User: The target is a 2OG-Fe(II) oxygenase from Gammaproteobacteria.

Target sequence: MDTLRTQLNRQLFLGLRDFEAHFAHYPPGHFYQRHVDAFRGQSNRVVSSVFYLNSDWSEQDEGQLILYQPDGKTRLQRVLPCFGTLVLFLSEQFPHEVLAAKRDRYSIAGWFRTDAILL

Starting binder: MKELETLYAFALIFKFPNPDAKEILEAQLEIKELVLSGDPENLEKELRRMEKENGVEIEYIKFEFKKKKKQ

Predicted complex (target, then binder):
């Protein structure tokens, strides 16, 4: 039973008014092409959050998160989706992608939003 | 007149050895507040404190860049 996943999903969903969260599943071979989570002036998302749920993940399993510089072309970091890893980044500034993995890949993706009208 | 502004992009990678939901939520909330404060040096200082207090490894990536102001 994945009690931690259930607790995180409830707390991220029910306890935070300015936070949205989604359980994400990538079957083997599935990927997410390079994108930004927020376009300037088009979204209230300010901080992206991903918590990884995959036990015993190794380099050979692939499925890395690739973070890019704001120019969208230069890689800054690659992160294996290992259990216990939490990644946070500014939603507007970091293009990123998820490479295809050889295993089922699980995460909780979330976004902090602002009530930008008051800011 | 300057047409560029200096911006900071932050990426943070926490490696929790024994994560629980409260610990993860607290980290996310604290980081959100620190990021919104707009003080990158204070952010780094607070991240080092969190590493020591929670036994978590934190990789901090700060990228400075200049971005054209919208026309």
């Amino acid at each position: 039973m994945d009690t931690l996943r259930t607790q995180l999903n409830r707390q991220l969903f029910l306890g935070l008014r300015d936070f949205e969260a989604h359980f994400a599943h990538y079957p083997p071979g599935h990927f997410y092409q390079r994108h930004v989570d927020a376009f300037r002036g088009q979204s209230n998302r300010v901080v992206s959050s991903v918590f990884y749920l995959n036990s015993d993940w190794s380099e050979q399993d692939e499925g890395q998160l690739i973070l890019y510089q704001p120019d969208g072309k230069t890689r800054l970091q690659r992160v294996l989706p290992c259990f216990g890893t939490l990644v946070l980044f500014l939603s507007e500034q970091f293009p990123h992608e998820v490479l295809a993995a050889k295993r089922d890949r699980y995460s909780i993706a979330g976004w902090f939003r602002t009530d930008a009208i008051l800011l | 007149m300057k047409e560029l502004e200096t911006l900071y992009a932050f990426a943070l990678i926490f490696k929790f050895p024994n994560p629980d939901a409260k610990e993860i939520l607290e980290a996310q909330l604290e980081i959100k507040e620190l990021v919104l404060s707009g003080d990158p040096e204070n952010l780094e200082k607070e991240l080092r404190r969190m590493e020591k207090e929670n036994g978590v490894e934190i990789e901090y990536i700060k990228f400075e860049f200049k971005k054209k102001k919208k026309q």

All structures and effects on binding here are computed, with no experimental test behind them.

The first mutant is L29Y/G38R. Binder Leu29, in the first helix, touches target Leu16 and Phe112, while loop residue Gly38 has no steady contact. Does the binder become less sticky toward the target?

Expert: No, it is predicted to become stickier, so this mutant becomes the parent for further substitutions. Tyr29 rests on target Phe112, and Arg38 grazes target Leu90 and Gln93. Pairing aromatic rings may help, but neither substitution can be credited alone.

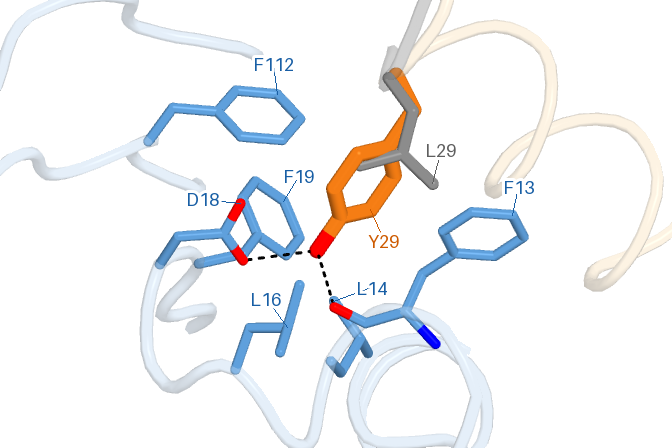
L29Y, with the old side chain gray, the new one orange and target residues, including Leu16 and Phe112, blue. Dashes in these pictures mark polar contacts in a single prediction; the text counts only contacts that most of the models share.

User: Binder Ala9, on the first strand, touches target Gln93 and Phe94, and the binder's loop residue Pro19 touches target Phe51 and Phe83. Does A9K/P19V give better affinity than the parent has?

Expert: No, predicted affinity is far poorer. Both positions keep their partners, with Lys9 adding target Pro70 and Val19 adding target Leu4, but the binder's first helix loses contact with target Val47 and Leu90. Lysine may be too bulky, or the loop may need proline's rigidity.

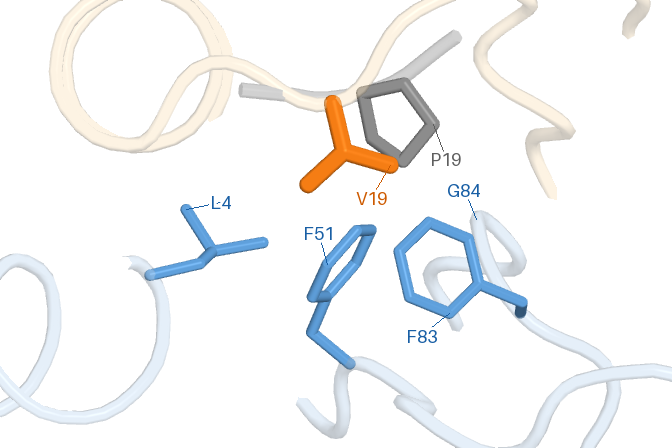
P19V beside target Leu4, Phe51 and Phe83.

User: The binder's loop residue Phe16 makes a backbone hydrogen bond with target Gly84 and touches target Leu86. Its helical Lys32 lies against target Val47 and Phe112. Which binds more tightly, F16T/K32I or the parent?

Expert: The parent, by a wide predicted margin. The mutant cannot be placed reliably on the target, so its contacts are unknown. Losing the ring or putting a branched side chain in the helix could be responsible.

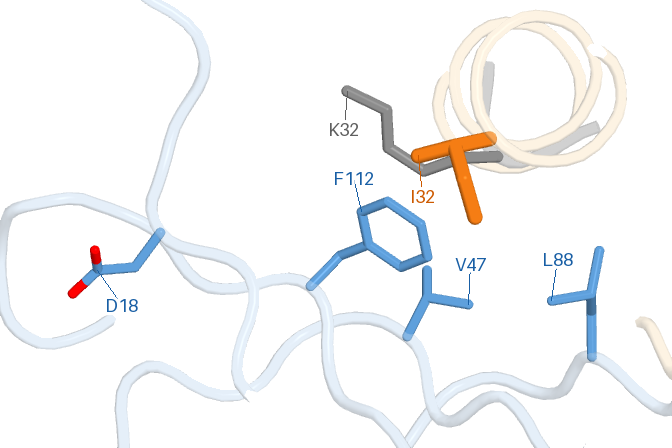
K32I near target Asp18, Val47 and Phe112.

User: Binder Tyr29 and Lys32 both touch target Phe112, and the lysine also meets target Val47. Is the binder less sticky with Y29N/K32R?

Expert: Yes, it is modelled as less sticky. Asn29 touches target Leu16, while Arg32 keeps target Phe112 and forms a salt bridge with target Asp18. That charge pair apparently cannot offset losing the ring and the helix's contacts with target Val47 and Leu90.

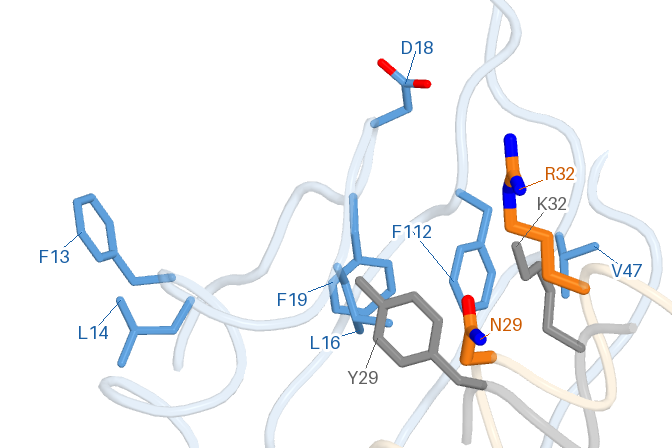
Y29N/K32R with target Leu16, Asp18, Val47 and Phe112.

User: Binder Gln28, in the first helix, hydrogen-bonds to target Ser49 and lies against target Leu86 and Phe112. Does Q28A improve affinity?

Expert: No, computed affinity is poorer. Ala28 retains only target Phe112. Glutamine probably earns its place by reaching a hydroxyl group within an otherwise greasy surface, which a methyl group cannot do.

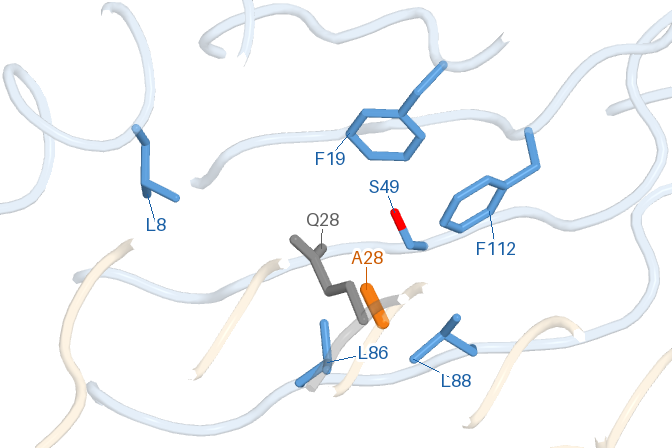
Q28A with target Ser49, Leu86 and Phe112.

User: Binder Leu25, in the same helix, touches target Leu8. Compare L25S with the parent: which binds more tightly?

Expert: The parent is predicted to bind far more tightly, and no dependable bound arrangement emerges for the mutant. Small, polar serine likely removes hydrophobic packing that seats the helix.

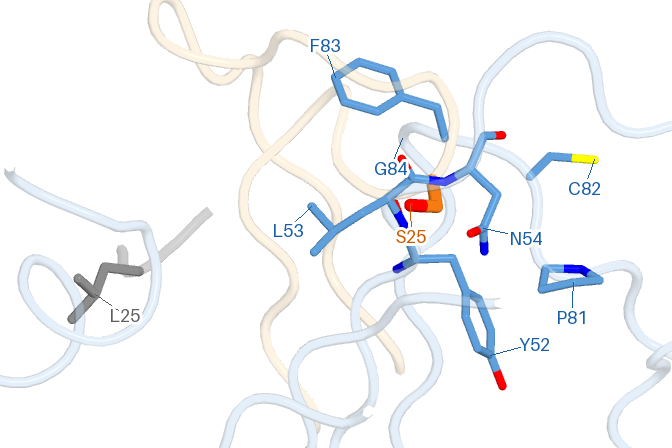
L25S laid onto the parent's pose, with target residues including Tyr52, Phe83 and Gly84.

User: A9M changes only binder Ala9, which sits against target Gln93 and Phe94. Does the binder become less sticky?

Expert: Yes, much less sticky in the prediction. Met9 keeps both partners and adds target Pro70 and Leu90, so the contacts alone do not explain the loss. Together with the lysine mutant, this suggests that the site suits a small residue.

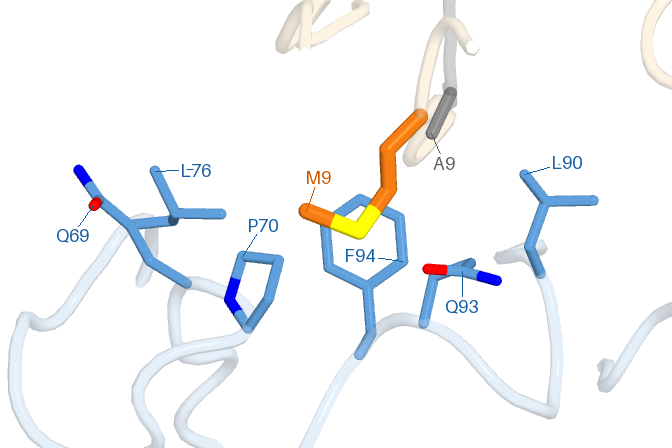
A9M among target Pro70, Leu90, Gln93 and Phe94.

User: Binder Phe65, on the second strand, touches target Gln93. Does F65I give better affinity than the parent has?

Expert: No, predicted affinity is about equal, and the parent stays. Ile65 still touches target Gln93, so an aromatic ring seems unnecessary here.

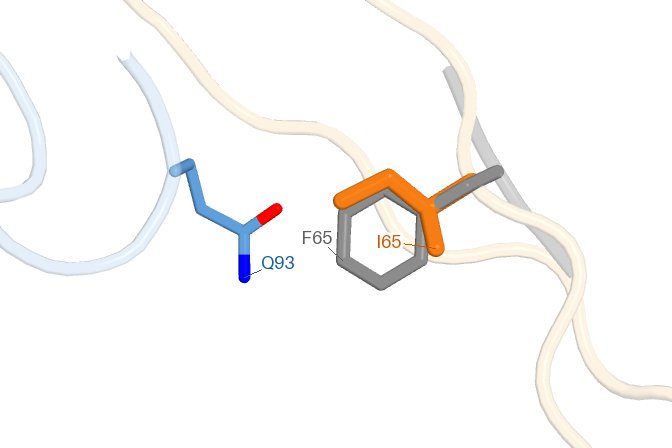
F65I beside target Gln93.

User: Binder Pro19 touches target Phe51 and Phe83, and binder Ala21, early in the first helix, touches target Gln7. Which binds more tightly, P19S/A21P or the parent?

Expert: The parent is expected to, by far. Ser19 has no steady contact, Pro21 meets target Phe51, and the binder shifts, with its Phe10 backbone now bonding to target Leu88. Moving the proline probably reshapes the loop and disturbs the strand pairing.

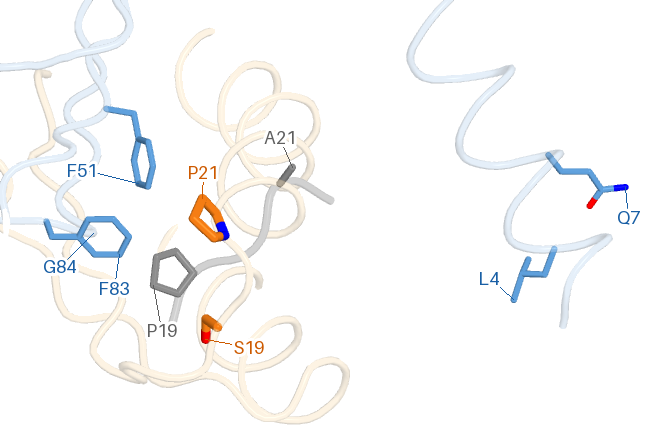
P19S/A21P near target Gln7, Phe51 and Phe83.

User: Binder Phe14, on the first strand, makes a backbone hydrogen bond with target Leu86, and binder Tyr29 rests on target Phe112. Does F14Q/Y29H make the binder less sticky?

Expert: Yes, it is predicted to be far less sticky, with no trustworthy placement on the target. Both side chains become more polar, which may weaken the interface or the binder's own core, though their effects cannot be separated.

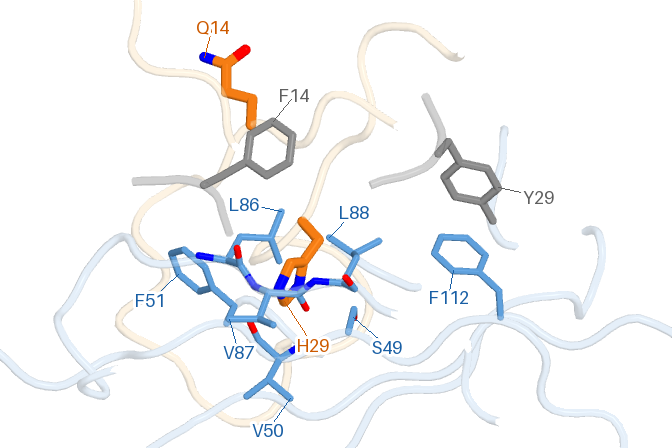
F14Q/Y29H laid onto the parent's pose, with target Leu86, Leu88 and Phe112.

User: Binder Phe10, on the first strand, only brushes target Leu88, Phe89, Leu90 and Phe94. Does F10D improve affinity?

Expert: No, computed affinity is far poorer, and the mutant's position is uncertain. Aspartate is a poor strand former and costly to bury among hydrophobic groups, which may explain why a light contact is so sensitive.

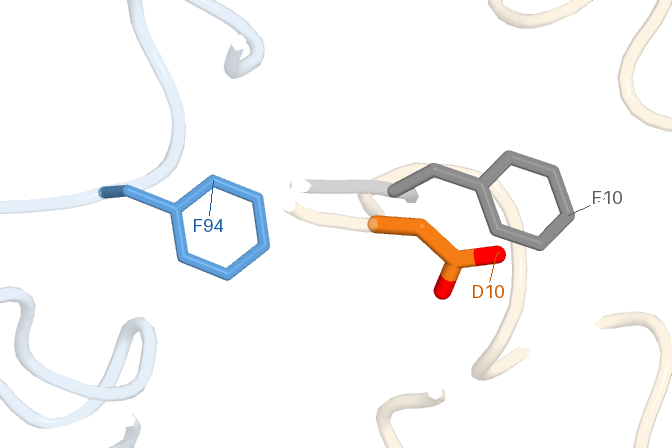
F10D near target Phe94.

User: Y29R changes only binder Tyr29, which lies against target Phe112. Which binds more tightly, mutant or parent?

Expert: The parent does, according to the prediction. Arg29 merely skims target Leu16 and Phe112, suggesting that a ring covers this patch better than a flexible, charged chain.

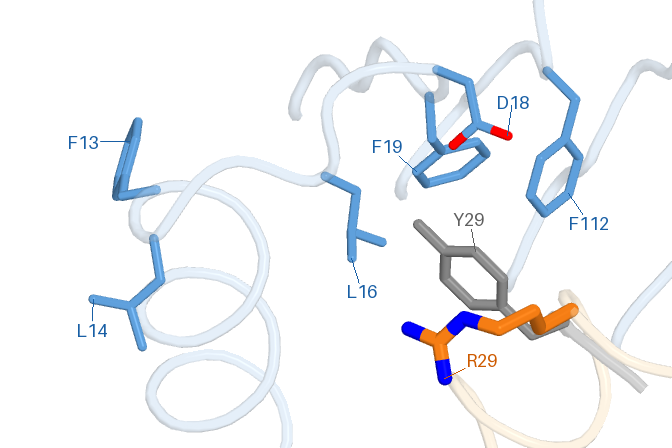
Y29R with target Leu16, Asp18 and Phe112.

User: On the binder's second strand, Glu59 hydrogen-bonds to target Gln77, and Phe65 touches target Gln93. Is E59D/F65V less sticky than the parent?

Expert: Yes, it is modelled as less sticky. Asp59 has no lasting contact, and Val65 hardly reaches target Gln93. Both may be too short, although F65I also loses the hydrogen bond without an evident cost.

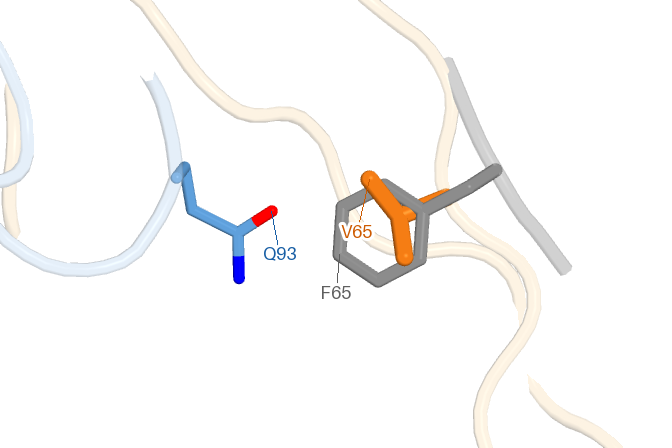
F65V beside target Gln93.

User: Binder Lys32 lies against target Val47 and Phe112. Does K32H give better affinity?

Expert: No, expected affinity is about equal, so lysine stays. His32 keeps both partners, which suggests that packing here can do without a full positive charge.

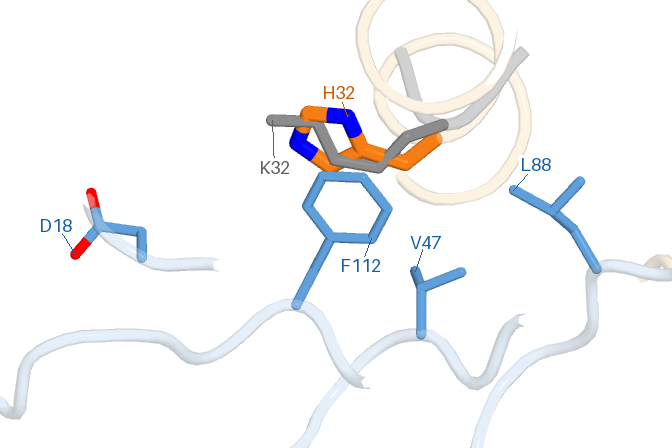
K32H with target Asp18, Val47 and Phe112.

User: Binder Tyr60, on the second strand, has no steady target contact. Compare Y60R with the parent: which binds more tightly?

Expert: Y60R is predicted to bind more tightly and becomes the parent. Arg60 has no steady contact either, but binder Phe14 gains target Leu86 and Leu88, and binder Ile24 gains target Leu86. The same Phe14 contacts appear in poorer mutants, so the benefit is presumably indirect and remains unexplained.

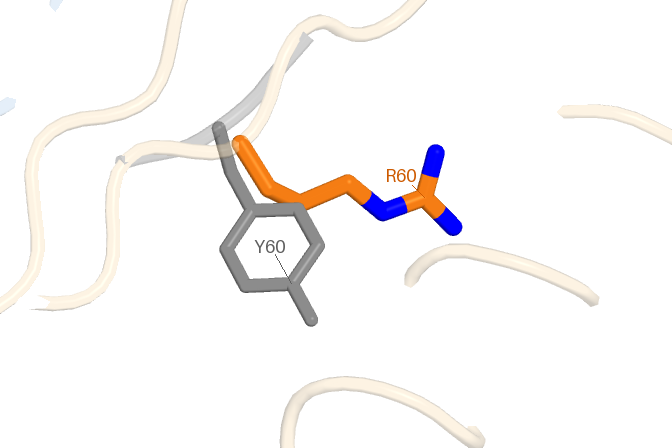
Y60R, with no target residue close enough to be drawn.

User: In this parent, binder Leu25 touches target Leu12, and binder Tyr29 touches target Phe112. Does L25M/Y29F make the binder less sticky?

Expert: No, it is predicted to be about equally sticky, and the parent stays. Both residues keep their partners and reach target Phe19, while Phe29 adds target Leu16. These substitutions likely preserve the hydrophobic cover that matters here.

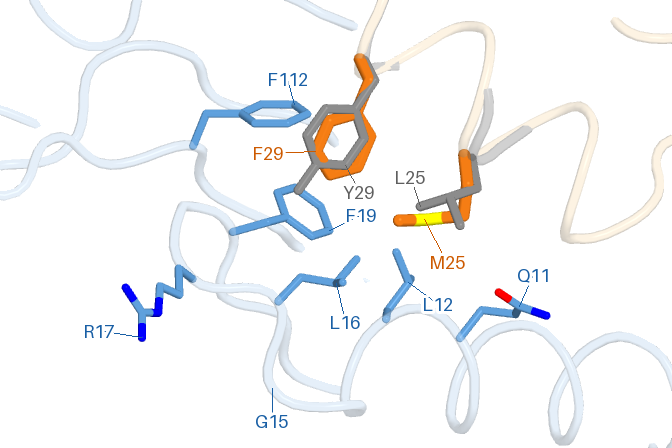
L25M/Y29F with target Leu12, Leu16, Phe19 and Phe112.

User: Binder Val35, in the first helix, touches target Leu90. Binder Phe63, on the second strand, touches target Gln69, Pro70 and Phe94. Does V35M/F63I improve affinity?

Expert: Yes, predicted affinity is better, and both substitutions carry forward. Met35 spans target Val47, Leu88, Phe89 and Leu90, while Ile63 keeps target Pro70 and Phe94. Flexible methionine may fill hydrophobic space beyond valine's reach, but no mutant isolates its contribution.

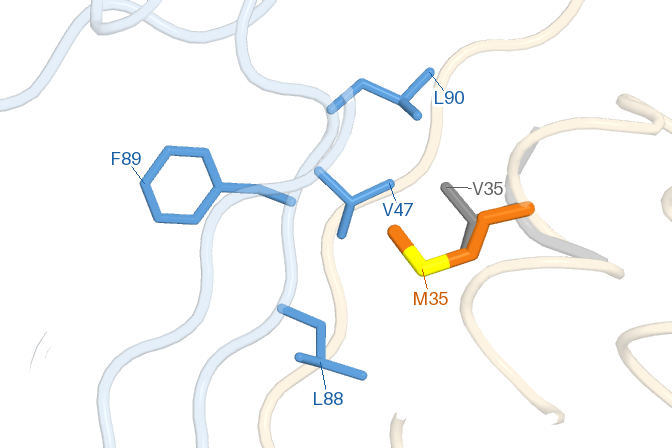
V35M among target Val47, Leu88, Phe89 and Leu90.

User: In the binder's first helix, Ile24 touches target Phe51, and Glu26 has no steady contact. Which binds more tightly, I24V/E26N or the parent?

Expert: Neither; they look equivalent in the prediction, and the parent stays. Val24 touches target Phe51 and Leu86, while Asn26 finds no steady partner. A slightly smaller hydrophobic residue seems sufficient at position 24.

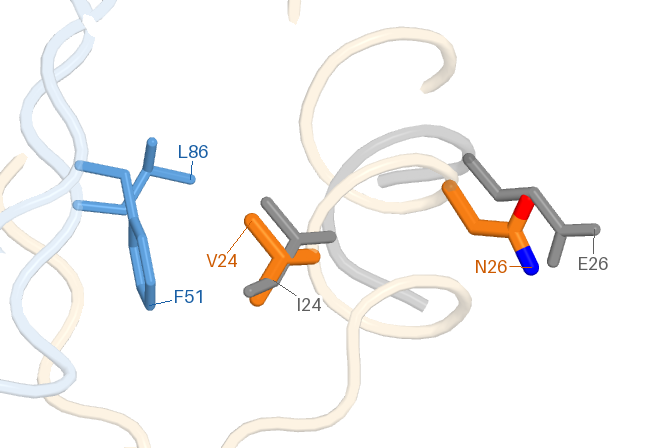
I24V/E26N with target Phe51 and Leu86.

User: Binder Glu46, in the second helix, makes no lasting target contact. Does E46Y leave the binder less sticky?

Expert: No, it is computed to be about as sticky and is not kept. Tyr46 does not engage the target either, which likely explains the lack of effect.

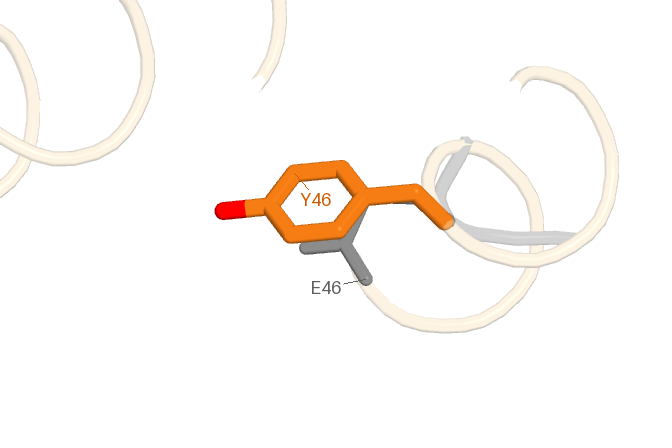
E46Y, with no target residue near enough to be shown.

User: Which design is best overall, and what does this target want from a binder?

Expert: The best carries L29Y/V35M/G38R/Y60R/F63I and is predicted to bind far better than the starting binder, with a confidently modelled interface.

Its sequence: MKELETLYAFALIFKFPNPDAKEILEAQYEIKELMLSRDPENLEKELRRMEKENGVEIERIKIEFKKKKKQ

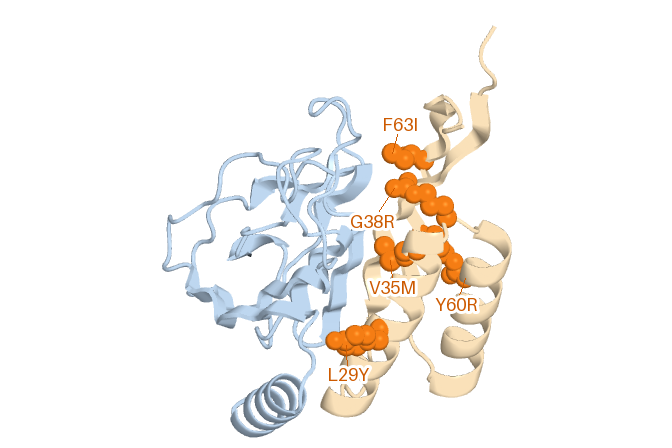
The final complex, with the target pale blue, the binder pale orange and side chains that differ from the start as orange spheres.

The predictions favor a binder that pairs a strand with the target and lays a helix over the neighboring hydrophobic surface. Binder Phe10, Leu12, Phe14 and Phe16 make backbone hydrogen bonds with target Leu90, Leu88, Leu86 and Gly84, respectively. This stretch does best with hydrophobic side chains, flanked by a small Ala9 and by Pro19, which meets target Phe51 and Phe83.

Along the binder's helix, the predictions favor hydrophobic residues at 24 and 25, glutamine at 28 to bond with target Ser49, and tyrosine or phenylalanine at 29 against target Phe112. Lysine or histidine suits 32, and in the final model both Tyr29 and Lys32 also engage target Asp18. Methionine at 35 is favored together with isoleucine at 63. Elsewhere on the second strand, phenylalanine or isoleucine serves at 65, and arginine at 60 helps without a steady target contact.

The predictions argue against long side chains at binder position 9, aspartate at 10, serine at 25, alanine at 28 and arginine at 29. Less certainly, because the substitutions come in pairs, they also disfavor polar residues at 14 and 16, moving the loop proline, and shortening both 59 and 65. Extra contacts or a new salt bridge do not by themselves mean tighter predicted binding.